# Fitting a nanobody loop against the strands and helix of PqqD

## The site and the starting loop

The problem here is a mixed surface. Greasy side chains from the target's strands (Leu22, Val27, Phe37, Val38) lie close to helix residues Phe81 and Met85, but the same patch holds a charged Arg84, a polar Asn40 and strand backbone that wants hydrogen-bonding partners. A binder has to bury oil without stranding the polar groups.

The target is PqqD, coenzyme PQQ synthesis protein D, from Eubacteriales, a small protein that chaperones the precursor peptide in PQQ synthesis. The structures and outcomes below are all computed, not measured, so any predicted effect on binding may be mistaken, and whether any of these designs really binds is unknown.

Target: MQEIINLNTTVGKIYDIDVTDLNGEKVMMNLESGQYFVLNDVGSRIWELIEAPITVNEVINKLLDEYDVDYKSCEEAVIAFLTRMNYAELIKIS

Starting nanobody: QVQLQESGGGLVQAGGSLRLSCAASGTLFRIYIMGWYRQAPGKERELVASITSGGSIKYADSVKGRFTISRDNAKNTVYLQMNSLKPEDTAVYYCAVRDYPDSTGALAQLYWGQGTQVTVSS

The two are predicted to dock like this:
């Protein structure tokens, strides 16, 4: 049912996700579920960061270097985003 | 789960008008965008018009001045009034909703309608 994502979890892309540009935005479809999702600019940056397998902690540290945000807010947002991505079967975790 | 039901498509002569409607059913969060996309044969799906819950509107350049988008938040319904129709407006028109489940906005769920055919004869 659920997998708990924490700082030590490794995340990566799933290759059978259809990603297209639609009016300048990234639209993703999980081919298995048929559900569609749209990424904002932060979500698109996280998607780029997980091109190769990376831990959640490393994602957070890269975003802290790139955005004016405190650690707690960044951690909560990244974990929430990745948890939703995992539930939507848009990423793999280990 | 959100479902979208379009209506109002059909065949019309150039210069005519049609009004599309799309009603959303199911559970939406309070921040969402409703809109219309279209896809002609052999072309990519393109944005026609969108309207935010706060009333901000975008139009494709090709339809500005001819099409008007509006929404009724109480009925969860979006409308597209299409005037001065041209043969190049011929396409399948899709209702779309983006629903933002939290305040981050990093990932929105995108829902599509089944599409309604609009055919403009010359």
């Amino acid at each position: 049912m659920q997998e708990i994502i924490n700082l030590n979890t490794t995340v990566g892309k799933i290759y059978d996700i259809d990603v297209t540009d639609l009016n300048g935005e990234k639209v993703m479809m999980n081919l298995e579920s048929g559900q569609y999702f749209v990424l904002n600019d932060v979500g698109s940056r996280i998607w780029e960061l997980i091109e190769a397998p990376i831990t959640v902690n490393e994602v957070i540290n890269k975003l802290l270097d790139e955005y004016d945000v405190d650690y707690k807010s960044c951690e909560e947002a990244v974990i929430a985003f990745l948890t939703r991505m995992n539930y939507a079967e848009l990423i793999k975790i280990s | 789960q959100v479902q979208l039901q379009e209506s109002g498509g059909g065949l019309v002569q150039a210069g005519g008008s049609l009004r599309l409607s799309c009603a959303a059913s199911g559970t939406l969060f309070r921040i969402y965008i409703m809109g219309w996309y279209r896809q002609a044969p052999g072309k990519e799906r393109e944005l026609v018009a969108s309207i935010t819950s706060g009333g901000s509107i975008k139009y494709a350049d090709s339809v500005k001045g001819r099409f008007t988008i509006s929404r009724d938040n109480a009925k969860n319904t979006v409308y597209l009034q299409m005037n001065s129709l041209k043969p190049e407006d011929t396409a399948v028109y899709y209702c779309a909703v983006r629903d933002y489940p939290d305040s981050t906005g990093a990932l929105a769920q995108l829902y599509w309608g089944q599409g309604t055919q609009v055919t403009v004869s010359s």

Numbering simply counts along each chain, so it is not a standard antibody scheme.

In the starting model, the binder's CDR3 does most of the work. Its Leu107 sits among target Phe37, Phe81, Arg84 and Met85, and its Leu110 covers Val27, Tyr36 and Val38. Binder Asp102 forms a salt bridge with target Arg84, and Arg98 forms one with Glu25. Backbone hydrogen bonds tie Thr104, Gly105 and Ala106 to Asn40, Ala108 to Val38, and Leu110 to Tyr36. Framework residues Tyr37 and Trp112 rest on Leu22.

## CDR3 beside Asn40 and Phe37

Step 1 combines p.Arg30Asp in CDR1 with p.Ala106Leu and p.Gln109Pro in CDR3. The set is predicted to impair binding, and the incumbent stays. Arg30 has no steady target contact, while Ala106 bonds to Asn40 through its backbone and touches Phe81, and Gln109 lies on Phe37. The new complex is not modelled with confidence, so its contacts can't be read and no single substitution can be blamed.

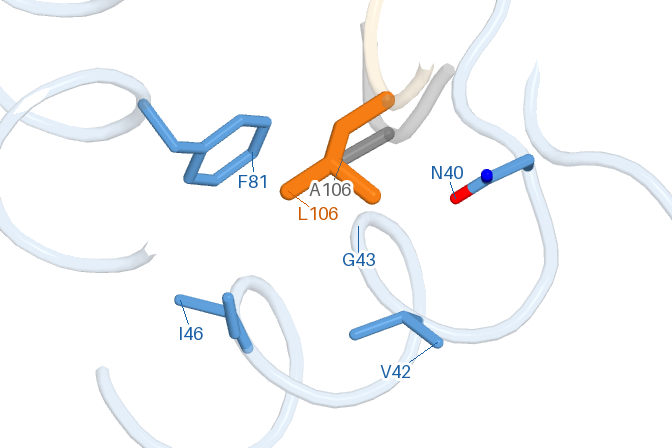
Close-up of p.Ala106Leu, with the old side chain in gray, the new one in orange and target residues Asn40, Val42, Gly43, Ile46 and Phe81 in blue. Here and below, any dashes link polar atoms that lie close in one sampled model; the text goes by what most predictions agree on, which may be fewer bonds.

Step 2 keeps the original Ala106 and joins p.Thr52Ser in CDR2 to p.Arg98Ile and p.Gln109Pro in CDR3. Together they are predicted to impair binding severely, so nothing is carried forward. Arg98 pairs with Glu25 and also lies on Val38; isoleucine can't keep the charge pairing, which may contribute. The model gives no dependable placement to test that.

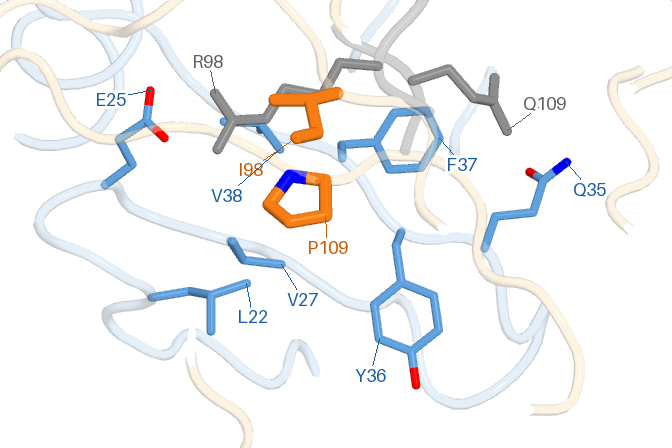
Close-up of p.Gln109Pro and p.Arg98Ile, laid onto the earlier design's pose, near target Glu25, Tyr36, Phe37 and Val38.

Step 3 brings p.Met34Ser (CDR1), p.Thr52Ser (CDR2), p.Ala106Met and p.Gln109Pro (both CDR3). This set is predicted to improve binding and becomes the incumbent. Positions 34 and 52 have no steady target contact before or after. Met106 keeps the backbone bond to Asn40 and now reaches Asn40, Val42 and Gly43 as well as Phe81; Pro109 stays on Phe37. A longer, flexible nonpolar side chain plausibly suits this patch, although the four changes are not separated.

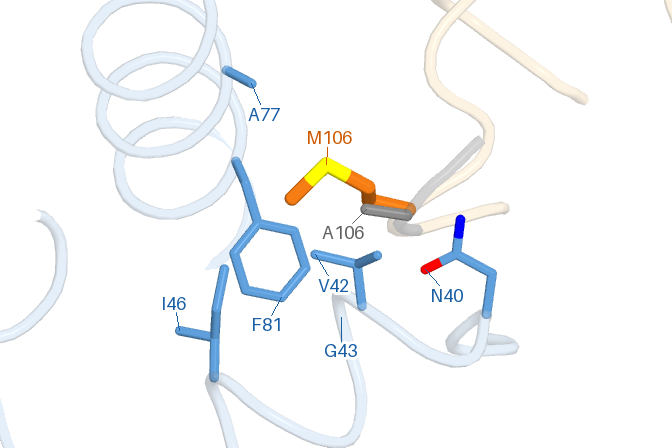
Close-up of p.Ala106Met near target Asn40, Val42, Gly43, Ile46, Ala77 and Phe81.

## Arg84 and the strand backbone

Step 4 replaces four CDR3 residues at once: p.Asp102Ser, p.Gly105Gln, p.Leu107Trp and p.Ala108Gly. It is predicted to impair binding severely, and the incumbent stands. The old residues supply the Arg84 salt bridge, a backbone bond to Asn40, the greasy plug around Phe37 and Phe81, and a backbone pairing with Val38. Serine carries no charge to offer Arg84, one likely cost among several; the new pose is too uncertain to apportion them.

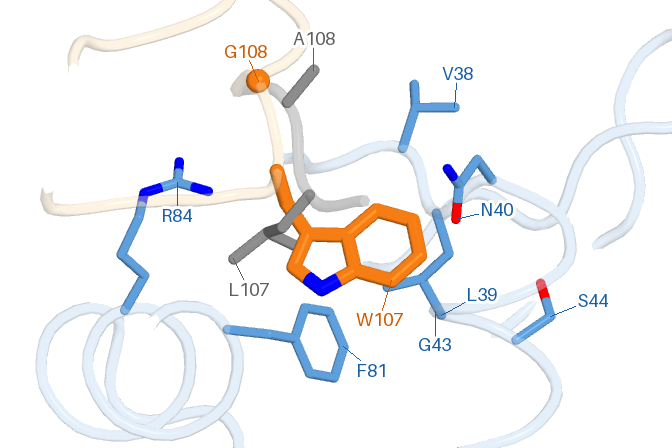
Close-up of p.Leu107Trp and p.Ala108Gly, laid onto the earlier design's pose, near target Val38, Asn40, Phe81 and Arg84.

Step 5 tries p.Ile31Asn in CDR1 with p.Arg98Ile, p.Thr104Asp and p.Met106Leu in CDR3. Binding is again predicted to be severely impaired, and the set is dropped. This time the complex is modelled confidently. Asp104 gains a salt bridge with Arg84, but the backbone bond from position 104 to Asn40 disappears, as do the Arg98–Glu25 pairing and Pro101's contact with Arg84. Leu106 keeps most of Met106's contacts. Since Asp102 already serves Arg84, a second acid there may add little.

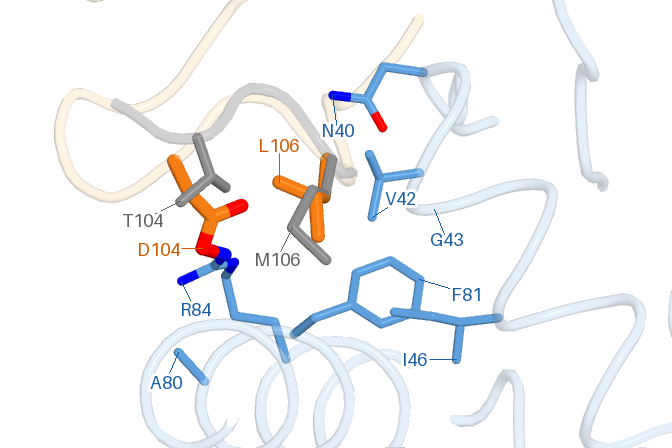
Close-up of p.Met106Leu and p.Thr104Asp near target Asn40, Val42, Gly43, Phe81 and Arg84.

Step 6 puts p.Asp102Arg, p.Ala108Phe and p.Pro109Ile into CDR3. The trio is predicted to impair binding severely, and the incumbent is unchanged. Asp102 had paired with Arg84, Ala108 with the backbone of Val38, and Pro109 had covered Phe37. An arginine facing Arg84 should repel it, a probable part of the loss, though no reliable pose shows where the new side chains go.

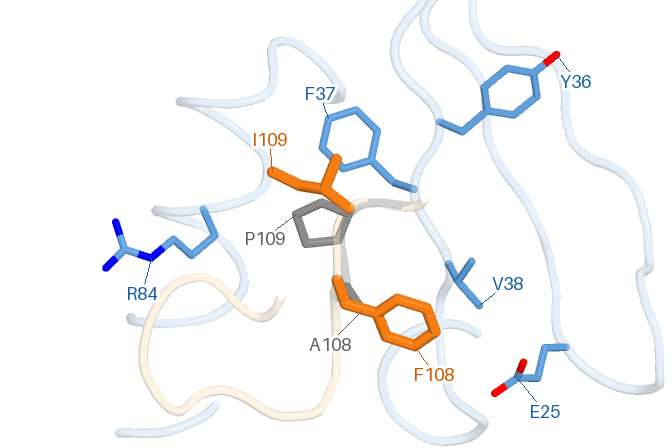
Close-up of p.Ala108Phe and p.Pro109Ile near target Glu25, Tyr36, Phe37, Val38 and Arg84.

Step 7 is a single CDR3 substitution, p.Leu110His. Alone, it is predicted to impair binding severely, so leucine stays. Leu110 nestles against Val27, Tyr36, Phe37 and Val38 while its backbone pairs with that of Tyr36. Histidine is more polar and probably poorly matched to this oily surface; the model finds no trustworthy placement for the variant.

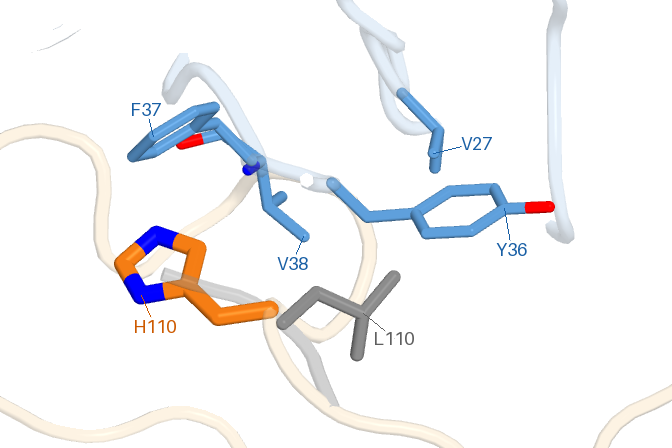
Close-up of p.Leu110His, laid onto the earlier design's pose, near target Val27, Tyr36, Phe37 and Val38.

## Glu25, Val38 and the pocket around Phe81

Step 8 pairs p.Phe29Ser in CDR1 with p.Arg98Ile and p.Ser103Lys in CDR3. The combination is predicted to improve binding and becomes the incumbent. Positions 29 and 103 show no steady target contact in either model. Ile98 gives up the salt bridge with Glu25 but still lies on Val38, and contacts from Pro101 to Arg84 and from Leu110 to Phe37 also go. Isoleucine may suit Val38 well enough to offset the lost charge pair, but the gain can't be assigned to it alone.

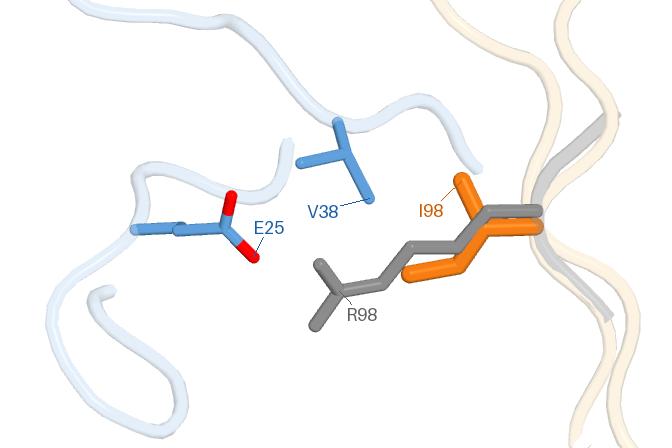
Close-up of p.Arg98Ile near target Glu25 and Val38.

Step 9 changes CDR3 with p.Thr104His, p.Leu107Ile and p.Leu110Ile. Binding is predicted to be severely impaired, and the incumbent holds. Leu107 fills the space among Phe37, Phe81, Arg84, Met85 and Leu90, and Leu110 covers Val27, Tyr36 and Val38. Isoleucine is just as greasy but branches closer to the backbone, so shape may matter here as well as oiliness. The uncertain pose, and the histidine alongside, leave that open.

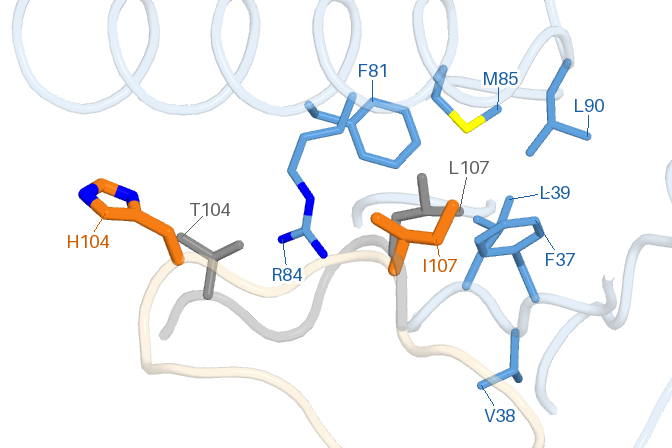
Close-up of p.Leu107Ile and p.Thr104His near target Phe37, Leu39, Phe81, Arg84, Met85 and Leu90.

Step 10 joins p.Arg30Asp and p.Ile31Asp in CDR1 to p.Lys103Tyr and p.Pro109Leu in CDR3. The four are predicted to impair binding, and none is kept. The first three sites make no steady target contact before or after. Leu109 covers Gln35 as well as Phe37, and Met106 gains Ala77, yet Thr104's backbone bond to Asn40 is lost. That loss may outweigh the added contact.

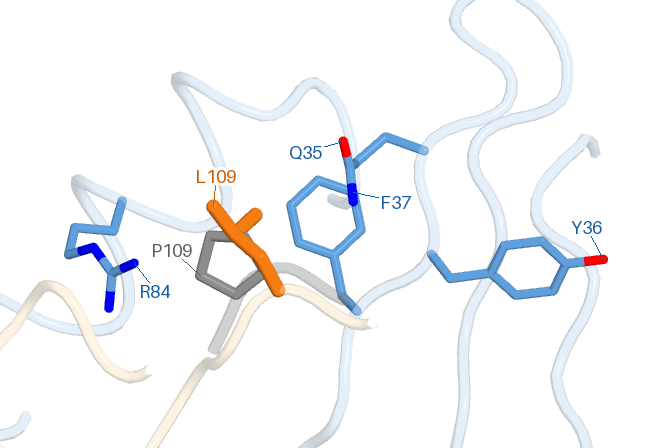
Close-up of p.Pro109Leu near target Gln35, Tyr36, Phe37 and Arg84.

Step 11 combines p.Ile31Asp and p.Ile33Thr in CDR1 with p.Met106Leu in CDR3. It is predicted to impair binding, so the incumbent remains. Neither CDR1 site has a steady target contact. Leu106 retains the backbone pairing with Asn40, leaves that residue's side, and touches Gly43 and Ala77 alongside Val42 and Phe81. The contacts do not account for the result.

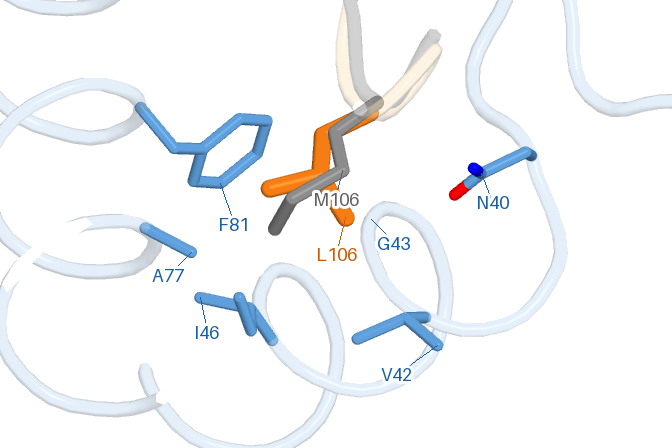
Close-up of p.Met106Leu near target Asn40, Val42, Gly43, Ile46, Ala77 and Phe81.

Step 12 makes four CDR3 changes: p.Pro101Glu, p.Gly105Tyr, p.Leu107Glu and p.Ala108Ile. They are predicted to impair binding severely and are discarded. Pro101 only grazes Arg84, but Gly105 and Ala108 hold backbone bonds to Asn40 and Val38, and Leu107 is the greasy plug. Burying a charged glutamate beside Phe37 and Phe81 is a likely penalty, one of several possible in a complex without a confident model.

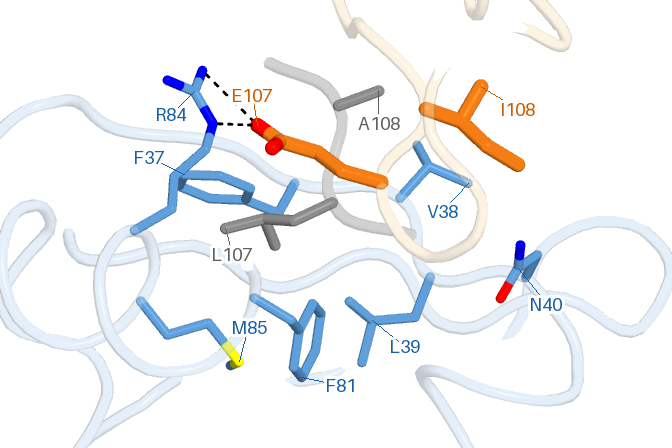
Close-up of p.Leu107Glu and p.Ala108Ile near target Phe37, Val38, Asn40, Phe81, Arg84 and Met85.

## CDR1 and the middle of CDR3

Step 13 takes p.Ser29Phe and p.Ile31Tyr in CDR1 with p.Met106Ala and p.Pro109Met in CDR3. Binding is predicted to be severely impaired, and the incumbent stays. The CDR1 residues still have no steady contact, and Met109 still covers Phe37. Ala106 keeps its backbone bond but retreats from Asn40 and Val42, leaving only Phe81. Its smaller side chain plausibly costs something, even as Pro101 regains Arg84.

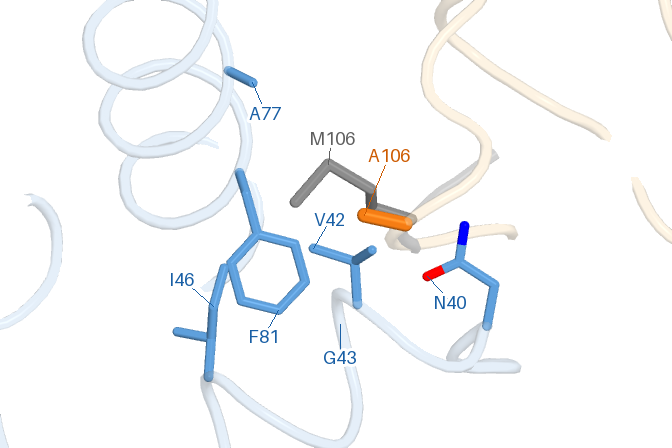
Close-up of p.Met106Ala near target Asn40, Val42, Gly43, Ile46, Ala77 and Phe81.

Step 14 isolates p.Leu110Ser in CDR3. It is predicted to impair binding severely, and Leu110 is retained. The leucine covers Val27, Tyr36 and Val38; serine is small and polar, so it probably leaves that surface poorly covered. The variant has no dependable pose.

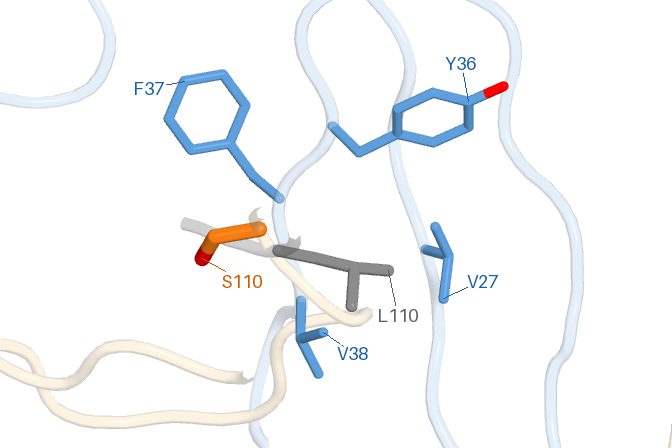
Close-up of p.Leu110Ser, laid onto the earlier design's pose, near target Val27, Tyr36, Phe37 and Val38.

Step 15 alters three greasy CDR3 positions with p.Ile98Val, p.Leu107Phe and p.Leu110Arg. The result is predicted to impair binding severely, leaving the incumbent in place. Ile98 touches Val38, Leu107 fills the Phe81 pocket and Leu110 covers the strands. A charged arginine in place of Leu110 is a plausible main burden, but the three are not separated and the model is not confident.

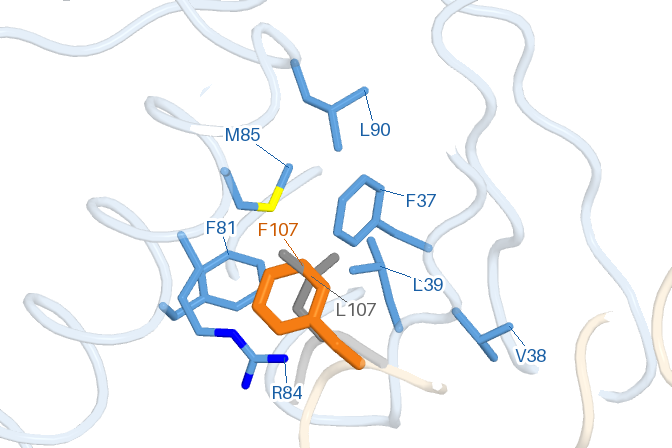
Close-up of p.Leu107Phe near target Phe37, Val38, Leu39, Phe81, Arg84, Met85 and Leu90.

Step 16 tests p.Ile31Asp in CDR1 by itself. It is predicted to improve binding and is carried forward. Neither isoleucine nor aspartate makes a steady target contact, so the contacts offer no explanation. The same substitution sat in the losing sets of steps 10 and 11, which shows how companions can mask a helpful change.

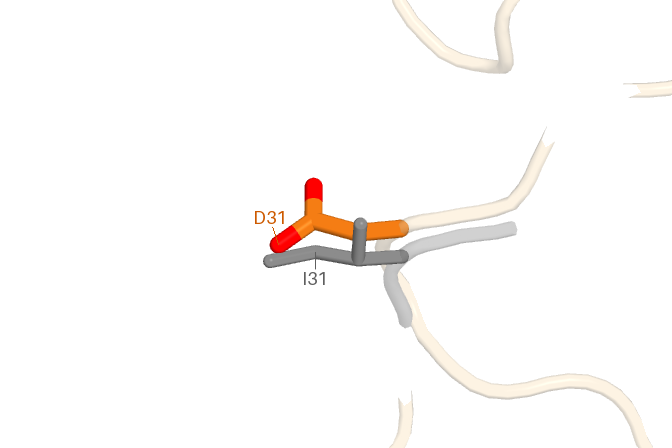
Close-up of p.Ile31Asp, with no target residue close enough to be drawn.

Step 17 pairs p.Tyr32Asn in CDR1 with p.Met106Leu and p.Pro109Gln in CDR3. Together they are predicted to impair binding severely, and the incumbent stands. Tyr32 has no steady target contact, Gln109 remains on Phe37, and Leu106 trades Asn40 packing for Gly43 and Ala77 while keeping its backbone bond. Pro101 even regains Arg84. Little in these contacts explains so large a loss.

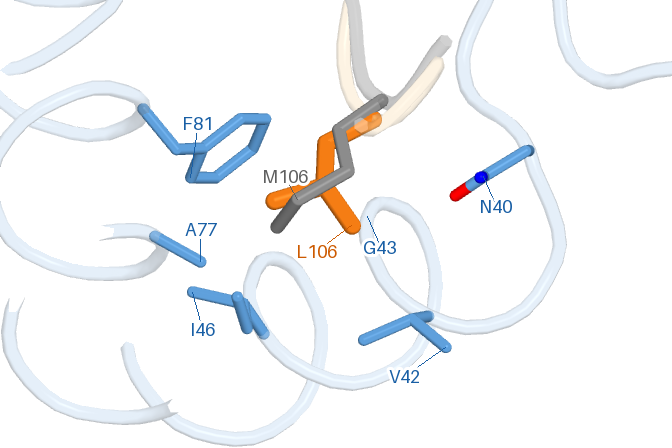
Close-up of p.Met106Leu near target Asn40, Val42, Gly43, Ile46, Ala77 and Phe81.

## The turn at Gly105 and its neighbor

Step 18 changes only p.Gly105Glu in CDR3. It is predicted to impair binding severely, so glycine stays. Gly105's backbone bonds to Asn40; with glutamate that bond is gone and only a marginal contact remains. Leu107 also loses its backbone bond to Arg84, despite gaining Leu39. The bulk of a side chain where glycine has none may disturb this stretch.

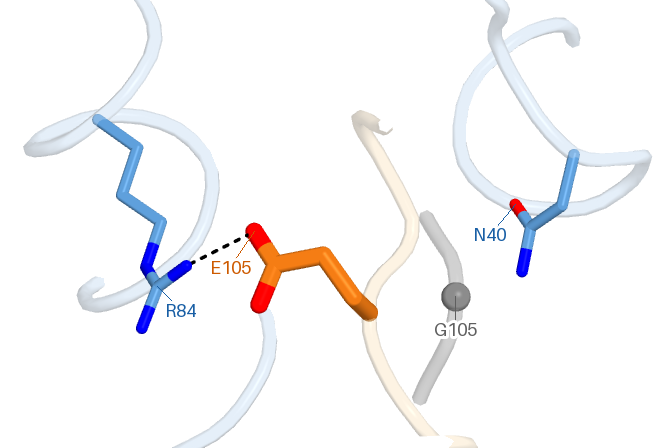
Close-up of p.Gly105Glu near target Asn40 and Arg84.

Step 19 isolates p.Met106Leu in CDR3. Alone, it is predicted to impair binding severely, and Met106 remains. The backbone bond to Asn40 survives, and packing shifts from Asn40 toward Gly43 and Ala77. Leucine is shorter and less flexible than methionine, which may matter, but the contacts alone don't explain the size of the drop.

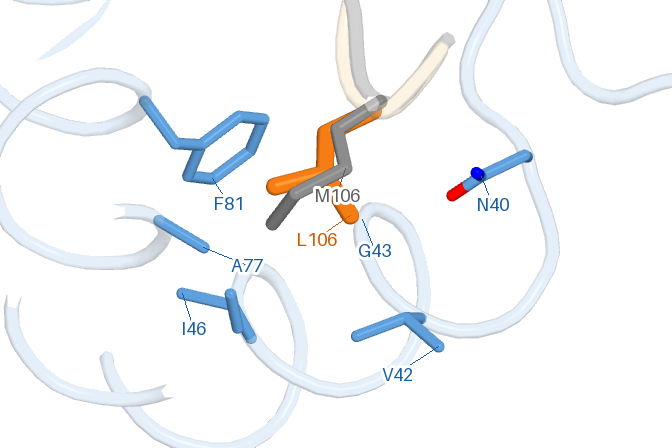
Close-up of p.Met106Leu near target Asn40, Val42, Gly43, Ile46, Ala77 and Phe81.

The overall best is therefore the design from step 16, predicted to bind far better than the start.

Final design: QVQLQESGGGLVQAGGSLRLSCAASGTLSRDYISGWYRQAPGKERELVASISSGGSIKYADSVKGRFTISRDNAKNTVYLQMNSLKPEDTAVYYCAVIDYPDKTGMLAPLYWGQGTQVTVSS

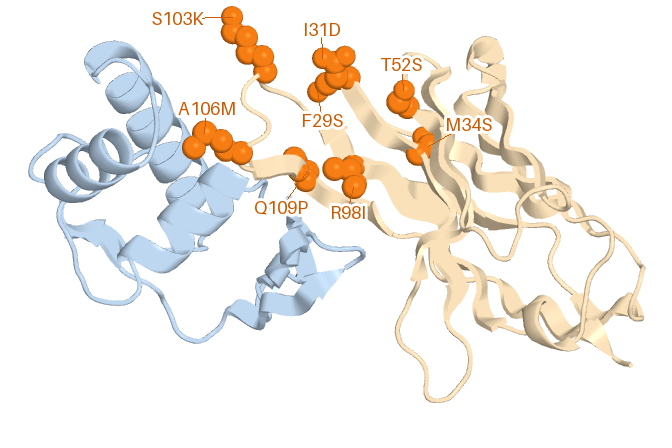
The whole final complex, with the target in pale blue, the binder in pale orange and the side chains that differ from the start as orange spheres.

## What this target wants from a binder

The predictions favor a CDR3 that is greasy at a few exact points and held by its own backbone. Leucine at 110 has the clearest support: histidine and serine each fail alone, and isoleucine and arginine fail in company. Leucine at 107 looks similarly important around Phe81, since tryptophan, isoleucine, glutamate and phenylalanine all appear in losing sets, though never alone.

At 106, methionine is favored. Leucine loses even by itself, so greasiness is not enough. Gly105 is best left alone: glutamate fails singly, and glutamine and tyrosine fail in combinations. Thr104 and Ala108 also hold backbone bonds, to Asn40 and Val38, and every set that changes them loses, but neither is tested in isolation.

An acid at 102 suits Arg84; serine and arginine there both sit in losing sets. Position 98 can do without its salt bridge to Glu25, as isoleucine on Val38 belongs to the best design, but the same change also appears in two losing sets. Proline at 109 is retained over every replacement tried, always with other changes present. Away from the contacts, aspartate at 31 helps on its own, for reasons the model does not show.

What the predictions advise against is polar or charged side chains in the leucine positions, bulk at Gly105, and changing several CDR3 anchors at once, which often leaves no confident complex to learn from.